The target is methylated-DNA--[protein]-cysteine S-methyltransferase: MKTVLDDDLSYLIYSVVEEIPIGAVATYGQIAKLIGKEKNAKLVARALKLSSLYGNFPCHRVVNHEGRIAPGWSEQINLLKSEGITFKDEFHVDLKKHQWNTL

The starting design is an 83-residue minibinder: SEAEAHARVARQAEEYARRLAELTRLVAEKDASPEQQRSLASILVMLRVLLKLKDQPGPDFRIAQMLAPILRANIEGLERSLA

Predicted starting complex, target first:
Amino acid sequence: MKTVLDDDLSYLIYSVVEEIPIGAVATYGQIAKLIGKEKNAKLVARALKLSSLYGNFPCHRVVNHEGRIAPGWSEQINLLKSEGITFKDEFHVDLKKHQWNTL
Amino acid sequence: SEAEAHARVARQAEEYARRLAELTRLVAEKDASPEQQRSLASILVMLRVLLKLKDQPGPDFRIAQMLAPILRANIEGLERSLA
């Protein structure tokens, strides 16, 4: 069945993103798995790009599978650093240290 | 009706909380694999979100309704994995 990004699915994604604690990051694939859309990390990315239409959510805590920050989001690095996130290079967070462990 | 829907989700949440408690015990006892541990962690997050939203009106409750079957599928998958 074709998955459509609607308001309800968007709010589910944001509700999960709100659970990411300060000092941790999650990947798009990690969020996708939590909402039952494991093979559709791009759906999560689309929802996060639209988040300002729905409210103020900590979307800066979501990165790609390599730890890379979102392209074109200049403030994301500073937001993550202010929360204690360390980077292994200019654009990649240290996932080993900071990836959200929900145990 | 709306009241019936809230009652149904509340019963589901109670059921899932009981099953989660048993899964938590089994994961601790069986030296579960990292994948099984991550699955338990995912279920814990989803139940927390469900519990937060299930008593809310309108859009938040609808999100709880959407989450309940996802949570059920994840619980069932981990139960099968640990059997």
């Amino acid at each position: 069945m074709k998955t459509v990004l609607d308001d309800d699915l968007s709010y589910l994604i944001y509700s999960v993103v709100e659970e990411i604690p300060i000092g941790a990051v999650a990947t798009y694939g990690q969020i996708a798995k939590l909402i039952g859309k494991e093979k559709n990390a791009k759906l999560v990315a689309r929802a996060l790009k639209l988040s300002s239409l729905y409210g103020n959510f900590p979307c800066h805590r979501v990165v790609n599978h390599e730890g890379r920050i979102a392209p074109g989001w200049s403030e994301q690095i500073n937001l993550l650093k202010s929360e204690g996130i360390t980077f292994k290079d200019e654009f990649h967070v240290d996932l080993k240290k900071h990836q959200w462990n929900t145990l | 009706s709306e009241a019936e829907a809230h009652a149904r989700v509340a019963r589901q949440a109670e059921e899932y909380a009981r099953r989660l408690a048993e899964l938590t015990r089994l994961v601790a006892e069986k030296d579960a694999s990292p994948e099984q541990q991550r699955s338990l962690a995912s279920i814990l997050v989803m139940l927390r979100v469900l519990l937060k939203l299930k008593d809310q009106p309108g859009p938040d409750f609808r999100i709880a309704q959407m989450l309940a079957p996802i949570l059920r599928a994840n619980i069932e998958g981990l139960e099968r994995s640990l059997a």

The site on the target includes a helical stretch where Leu9, Tyr11, Leu12, Ser15 and Val16 lie between the acidic Asp8, Glu18 and Glu19. It also takes in the segment from Lys33 to Gly36 and a loop bearing Trp100, Thr102 and Leu103. All structures and changes in binding described here are computed, not measured. Each step mutates the current lead, meaning the best design so far.

## Step 1: Ala41→Gly

For the Ala41→Gly variant, we'd expect stronger binding than for the starting design. With alanine at this position in helix 2, the binder cannot be placed reliably on the target. With glycine, its backbone hydrogen-bonds to the target's Thr102, perhaps because removing the methyl group lets the loop come closer. This variant becomes the current lead.

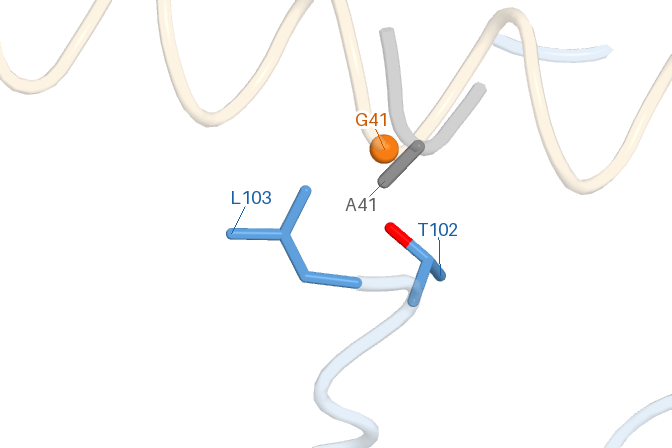
Ala41→Gly, with the old side chain in gray, the new residue in orange and the target's Thr102 and Leu103 in blue. Throughout, dashed lines are the polar contacts of just the one model drawn; a bond that most other predictions lack is treated as absent in the text.

## Step 2: Leu44→Phe

Introducing Leu44→Phe into helix 2 decreases predicted affinity. Leucine only grazes the target's Thr102 and Leu103, and phenylalanine keeps no lasting contact at all. The rigid ring may fit poorly beside the loop, and Leu44 stays.

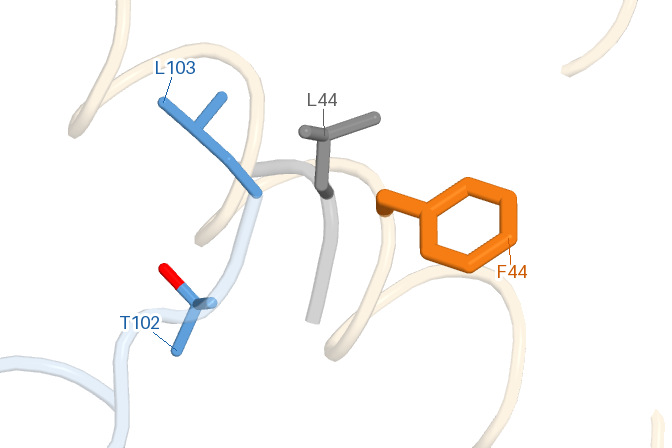
Leu44→Phe beside the target's Thr102 and Leu103.

## Step 3: Gly41→Val and Arg48→Lys

Together, Gly41→Val and Arg48→Lys greatly weaken predicted binding. In helix 2 of the current lead, Gly41 bonds to the target's Thr102 and Arg48 rests against its Glu19, whereas the variant has no dependable docked position. A branched valine could crowd the loop, but its effect cannot be separated from the lysine's. Neither is kept.

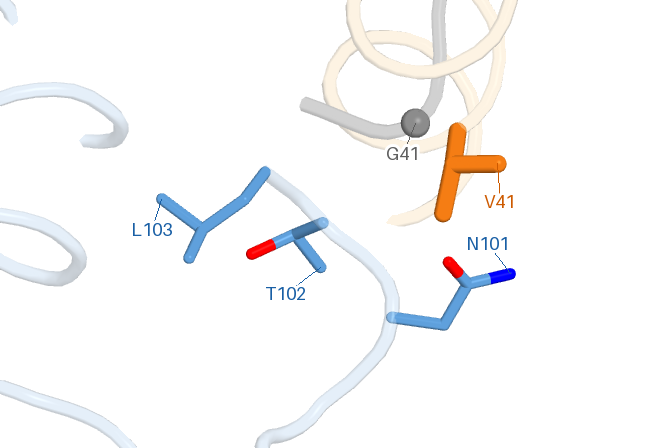
Gly41→Val with the target's Asn101, Thr102 and Leu103.

## Step 4: Gln37→Leu

With Gln37→Leu in helix 2, we'd expect weaker binding than the current lead's. Glutamine just brushes the target's Leu103, while leucine packs against it. Pairing two hydrophobic side chains looks attractive, so the contacts do not explain the loss. Gln37 remains.

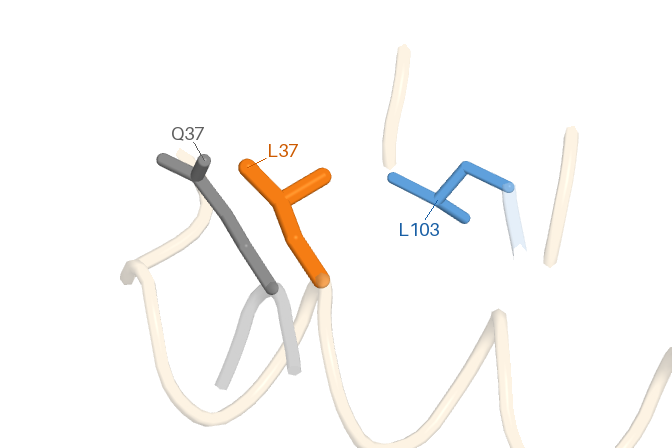
Gln37→Leu near the target's Leu103.

## Step 5: Leu53→Asn

Introducing Leu53→Asn into helix 2 greatly increases predicted affinity. Leucine scarcely reaches the target's Ser15, and asparagine has no stable partner on the target. The new contacts appear in binder helix 3: Ile63 gains the target's Ser15 and gives up Asp8, Met66 meets Leu9, and Ile70 meets Gly36.

Replacing an underused hydrophobic side chain may let the binder settle differently, which is a reason to inspect the whole interface after any mutation. Asn53 is carried forward.

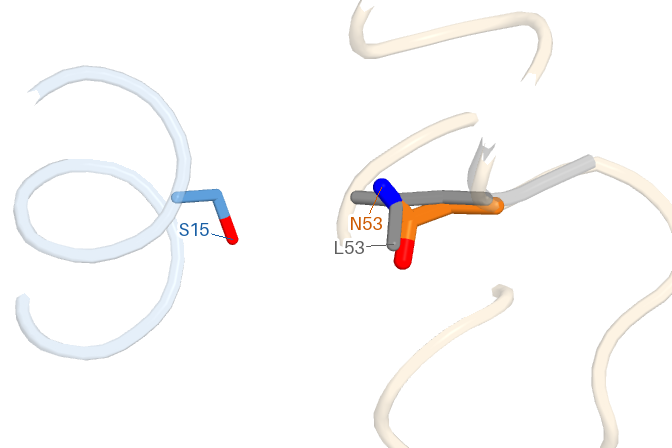
Leu53→Asn with the target's Ser15.

## Step 6: Gln37→Phe

Gln37→Phe sharply weakens modelled binding. In the current lead, glutamine now lies against the target's Leu103, and phenylalanine does the same, so the contacts offer no clear cause. As with leucine earlier, a hydrophobic group may be less comfortable here than a polar amide. The mutation is dropped.

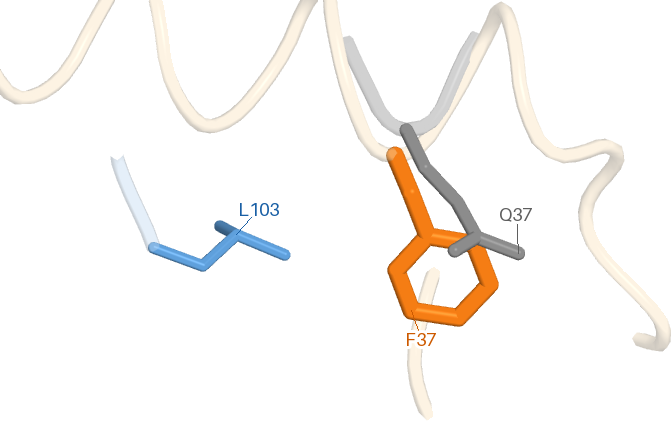
Gln37→Phe next to the target's Leu103.

## Step 7: Leu67→Met

For Leu67→Met, we'd expect binding to be stronger than the current lead's. Both side chains pack from helix 3 against the target's Leu12, but with methionine the binder's Val49 also engages the target's Val16. The flexible, unbranched chain may help both binder helices fit this hydrophobic patch. Met67 joins the lead.

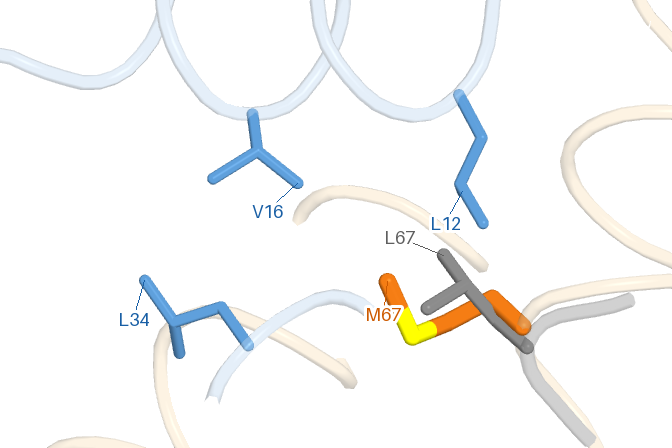
Leu67→Met with the target's Leu12, Val16 and Leu34.

## Step 8: Leu40→Phe and Asn74→Gln

Introducing Leu40→Phe and Asn74→Gln lowers computed affinity. Position 40 in helix 2 still leans on the target's Leu103, and position 74 in helix 3 still only skims its Lys33. However, the binder's Ser42 loses a backbone hydrogen bond to the target's Thr102. Added bulk may disturb the fit at the loop, though either mutation could be responsible. Both are discarded.

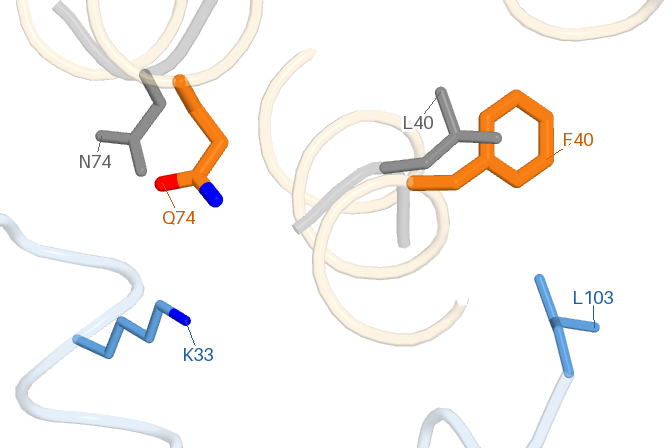
Leu40→Phe and Asn74→Gln with the target's Lys33 and Leu103.

## Step 9: Arg38→Asp and Ile63→Val

Arg38→Asp combined with Ile63→Val strengthens predicted binding. In helix 2, arginine makes only glancing contact with the target's Thr102, whereas aspartate forms a salt bridge with its Lys33. In helix 3, the smaller valine keeps the target's Tyr11 and Leu12 but releases Ser15. The binder's Lys52 now packs against that serine, and its Pro59 against Tyr11.

Both the complementary charge and the trimmed side chain could plausibly help, so the credit belongs to the pair. Both are carried forward.

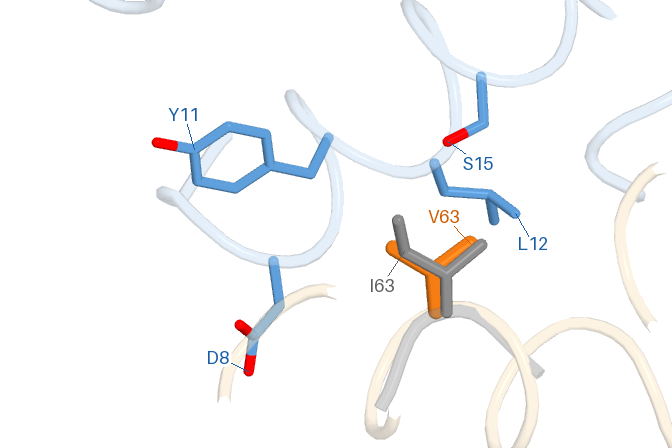
Ile63→Val among the target's Asp8, Tyr11, Leu12 and Ser15.

## Step 10: Asn53→Asp

We'd expect the Asn53→Asp variant to bind more weakly than the current lead. Asparagine now lightly touches the target's Ser15, and aspartate makes a hydrogen bond to it. That bond may not repay the cost of taking a charge out of water and bringing it toward a helix that carries Glu18 and Glu19. The binder keeps Asn53.

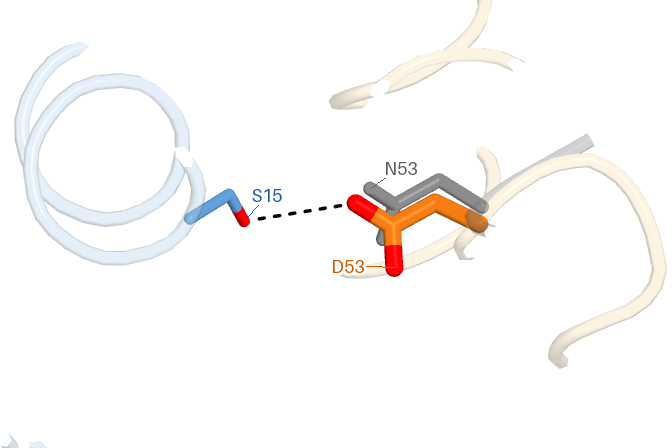
Asn53→Asp beside the target's Ser15.

## Step 11: Val63→Thr

Introducing Val63→Thr leaves predicted affinity about the same. Threonine, similar in shape but more polar, holds on to the target's Leu12 and loses Tyr11, while the binder's Lys52 adds packing against the target's Glu19. These changes may offset each other, and Val63 stays.

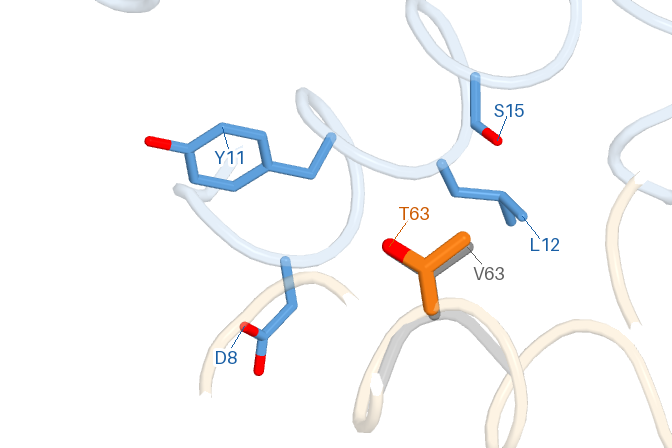
Val63→Thr with the target's Asp8, Tyr11, Leu12 and Ser15.

## Step 12: Val45→Tyr

Val45→Tyr severely weakens modelled binding. Valine, in helix 2, nestles among the target's Glu19, Leu34, Trp100 and Thr102. Tyrosine retains only Trp100, through packing and a hydrogen bond.

The damage spreads along the binder: Leu40 leaves the target's Leu103, Gly41 loses its bond to Thr102, and Arg48 loses its salt bridge with Glu19. The ring is probably too large for this space and pushes the helix away. Val45 is retained.

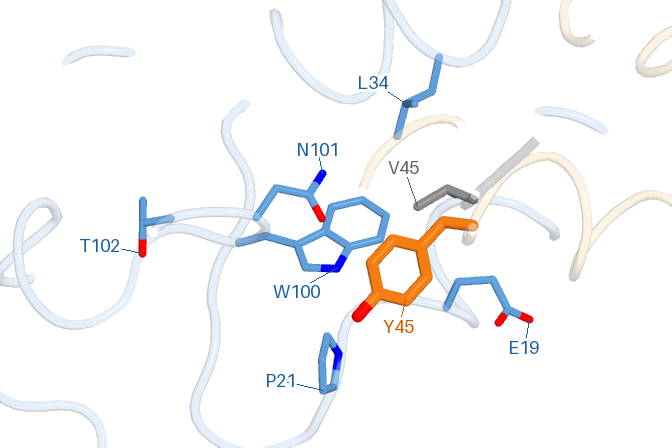
Val45→Tyr amid target residues including Glu19, Leu34, Trp100 and Thr102.

## Step 13: Met66→Tyr

For Met66→Tyr, we'd expect binding on par with the current lead's. Either side chain reaches from helix 3 to cover the target's Asp8, Leu9 and Leu12. Unlike position 45, this spot seems to have room for a ring, but it gains no new partner, and Met66 remains.

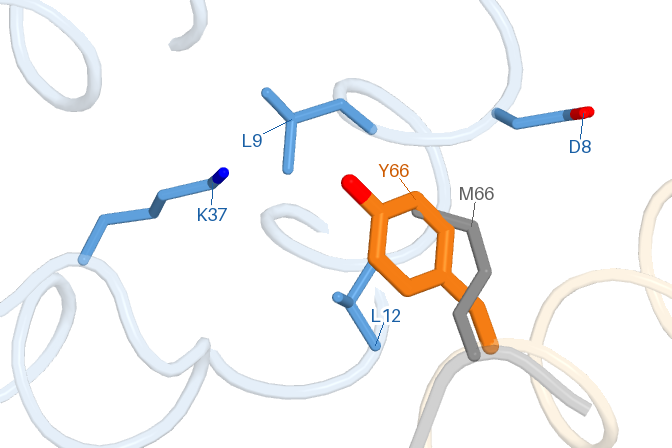
Met66→Tyr with the target's Asp8, Leu9, Leu12 and Lys37.

## Step 14: Arg62→His

Putting Arg62→His into helix 3 leaves computed affinity essentially unchanged. Both residues sit against the target's Asp8, with histidine supplying a hydrogen bond in place of arginine's salt bridge. A polar partner may therefore be enough for this aspartate. The lead keeps Arg62.

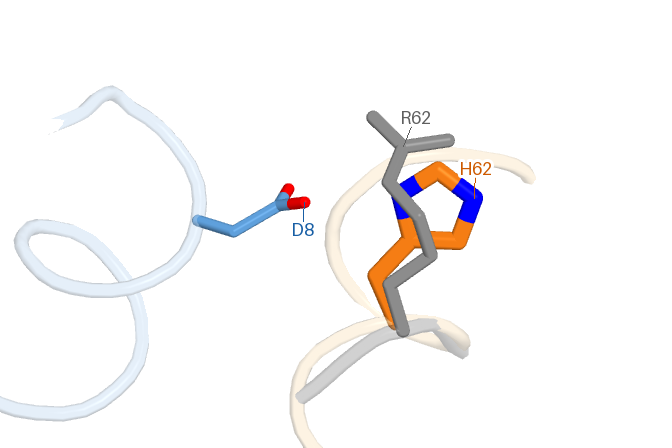
Arg62→His next to the target's Asp8.

## Step 15: Arg8→Glu and Ala17→Ser

Arg8→Glu with Ala17→Ser leaves predicted binding much as it is. Both positions belong to binder helix 1, and neither has a persistent contact with the target before or after. That likely explains why even a charge reversal goes unnoticed. Neither mutation is adopted.

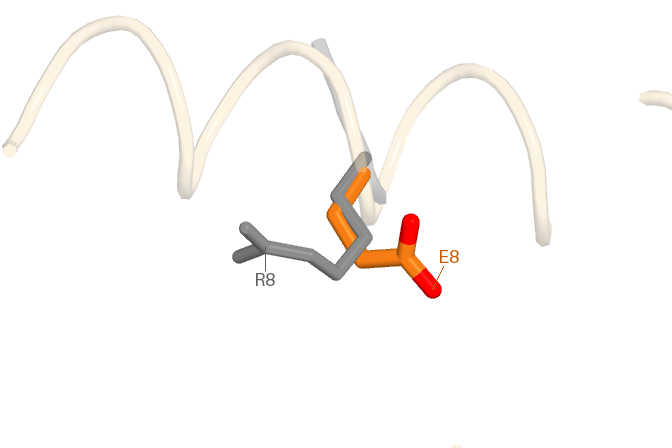
Arg8→Glu in the binder, with no target residue close enough to draw.

## Step 16: Ser42→Val and Lys52→Arg

With Ser42→Val and Lys52→Arg, both in helix 2, we'd expect binding comparable to the current lead's. Serine only grazes the target's Lys33, Leu34 and Thr102, while valine packs against the first two. Arginine preserves lysine's salt bridges to the target's Glu18 and Glu19 and its hydrogen bond to the Ser15 backbone, but not its packing against that serine. The binder's Ile70 also loses the target's Gly36. Gains and losses appear to balance, and the lead stands.

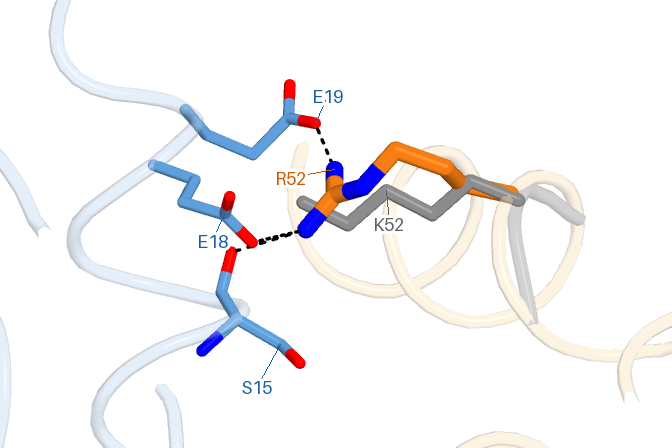
Lys52→Arg with the target's Ser15, Glu18 and Glu19.

## Step 17: Val63→Ala

Introducing Val63→Ala makes little difference to predicted affinity. Like threonine, alanine keeps the target's Leu12 and lets go of Tyr11, and the binder's Lys52 again gains packing against the target's Glu19. Reaching Tyr11 from this position thus seems dispensable. With no advantage to the change, Val63 stays.

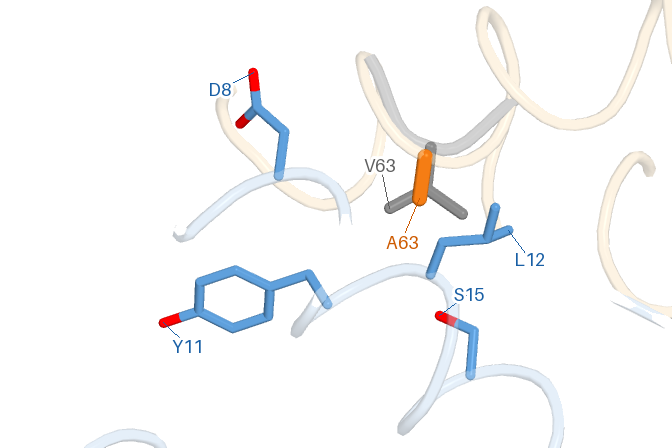
Val63→Ala near the target's Asp8, Tyr11, Leu12 and Ser15.

## Step 18: Gln37→Ile and Ser42→Tyr

Gln37→Ile and Ser42→Tyr together leave modelled binding roughly unchanged. Isoleucine, like glutamine in the current lead, hardly contacts the target's Leu103. Tyrosine replaces serine's faint contacts with packing against the target's Gln30, Lys33 and Leu34 and a backbone hydrogen bond to Thr102, but the binder's Asp38 loses its salt bridge to Lys33. The new packing may compensate for that loss or for a cost of isoleucine. Neither mutation is kept.

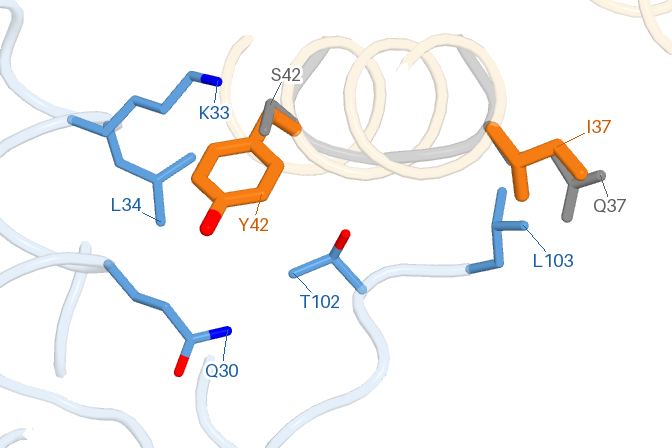
Ser42→Tyr and Gln37→Ile with the target's Gln30, Lys33, Leu34, Thr102 and Leu103.

## The resulting design

The best design overall is the lead from step 9, which carries Arg38→Asp, Ala41→Gly, Leu53→Asn, Ile63→Val and Leu67→Met. It is predicted to bind far more strongly than the start, through a confidently modelled interface.

Its sequence is: SEAEAHARVARQAEEYARRLAELTRLVAEKDASPEQQDSLGSILVMLRVLLKNKDQPGPDFRVAQMMAPILRANIEGLERSLA

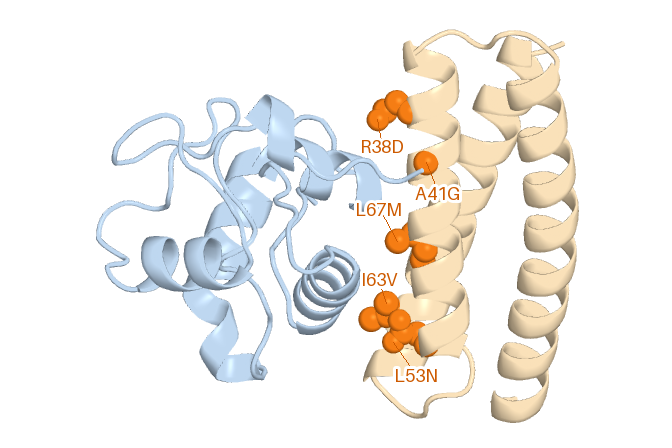
The whole final complex, with the target in pale blue, the binder in pale orange and the side chains that differ from the start as orange spheres.

## What this target wants

The predictions favor a binder whose helix 2 lies close to the target's loop around Thr102. That means glycine at binder position 41 and a compact valine at 45, with Leu40 against the target's Leu103, Met46 against Leu34 and Val49 against Ser15 and Val16. Complementary charges flank this packing: the binder's Arg48 pairs with the target's Glu19, Lys52 with Glu18 and Glu19, and Asp38 with Lys33. Neutral amides fare best at binder positions 37 and 53, despite making little contact.

On helix 3, the favored surface is mostly hydrophobic. The binder's Pro59, Val63, Met66 and Met67 cover the patch around the target's Leu9, Tyr11 and Leu12, while Ile70 meets its Ile35 and Gly36. Methionine is preferred to leucine at 67. Other positions are more forgiving: 63 accepts valine, threonine or alanine, 66 accepts methionine or tyrosine, and 62 can face the target's Asp8 with arginine or histidine.

The predictions argue against tyrosine at binder position 45, phenylalanine at 44, leucine or phenylalanine at 37, and leucine or aspartate at 53. They also disfavor alanine at 41 and the pairs Val41 with Lys48 and Phe40 with Gln74. Against this target, they reward a close overall fit more consistently than an extra contact at the mutated residue.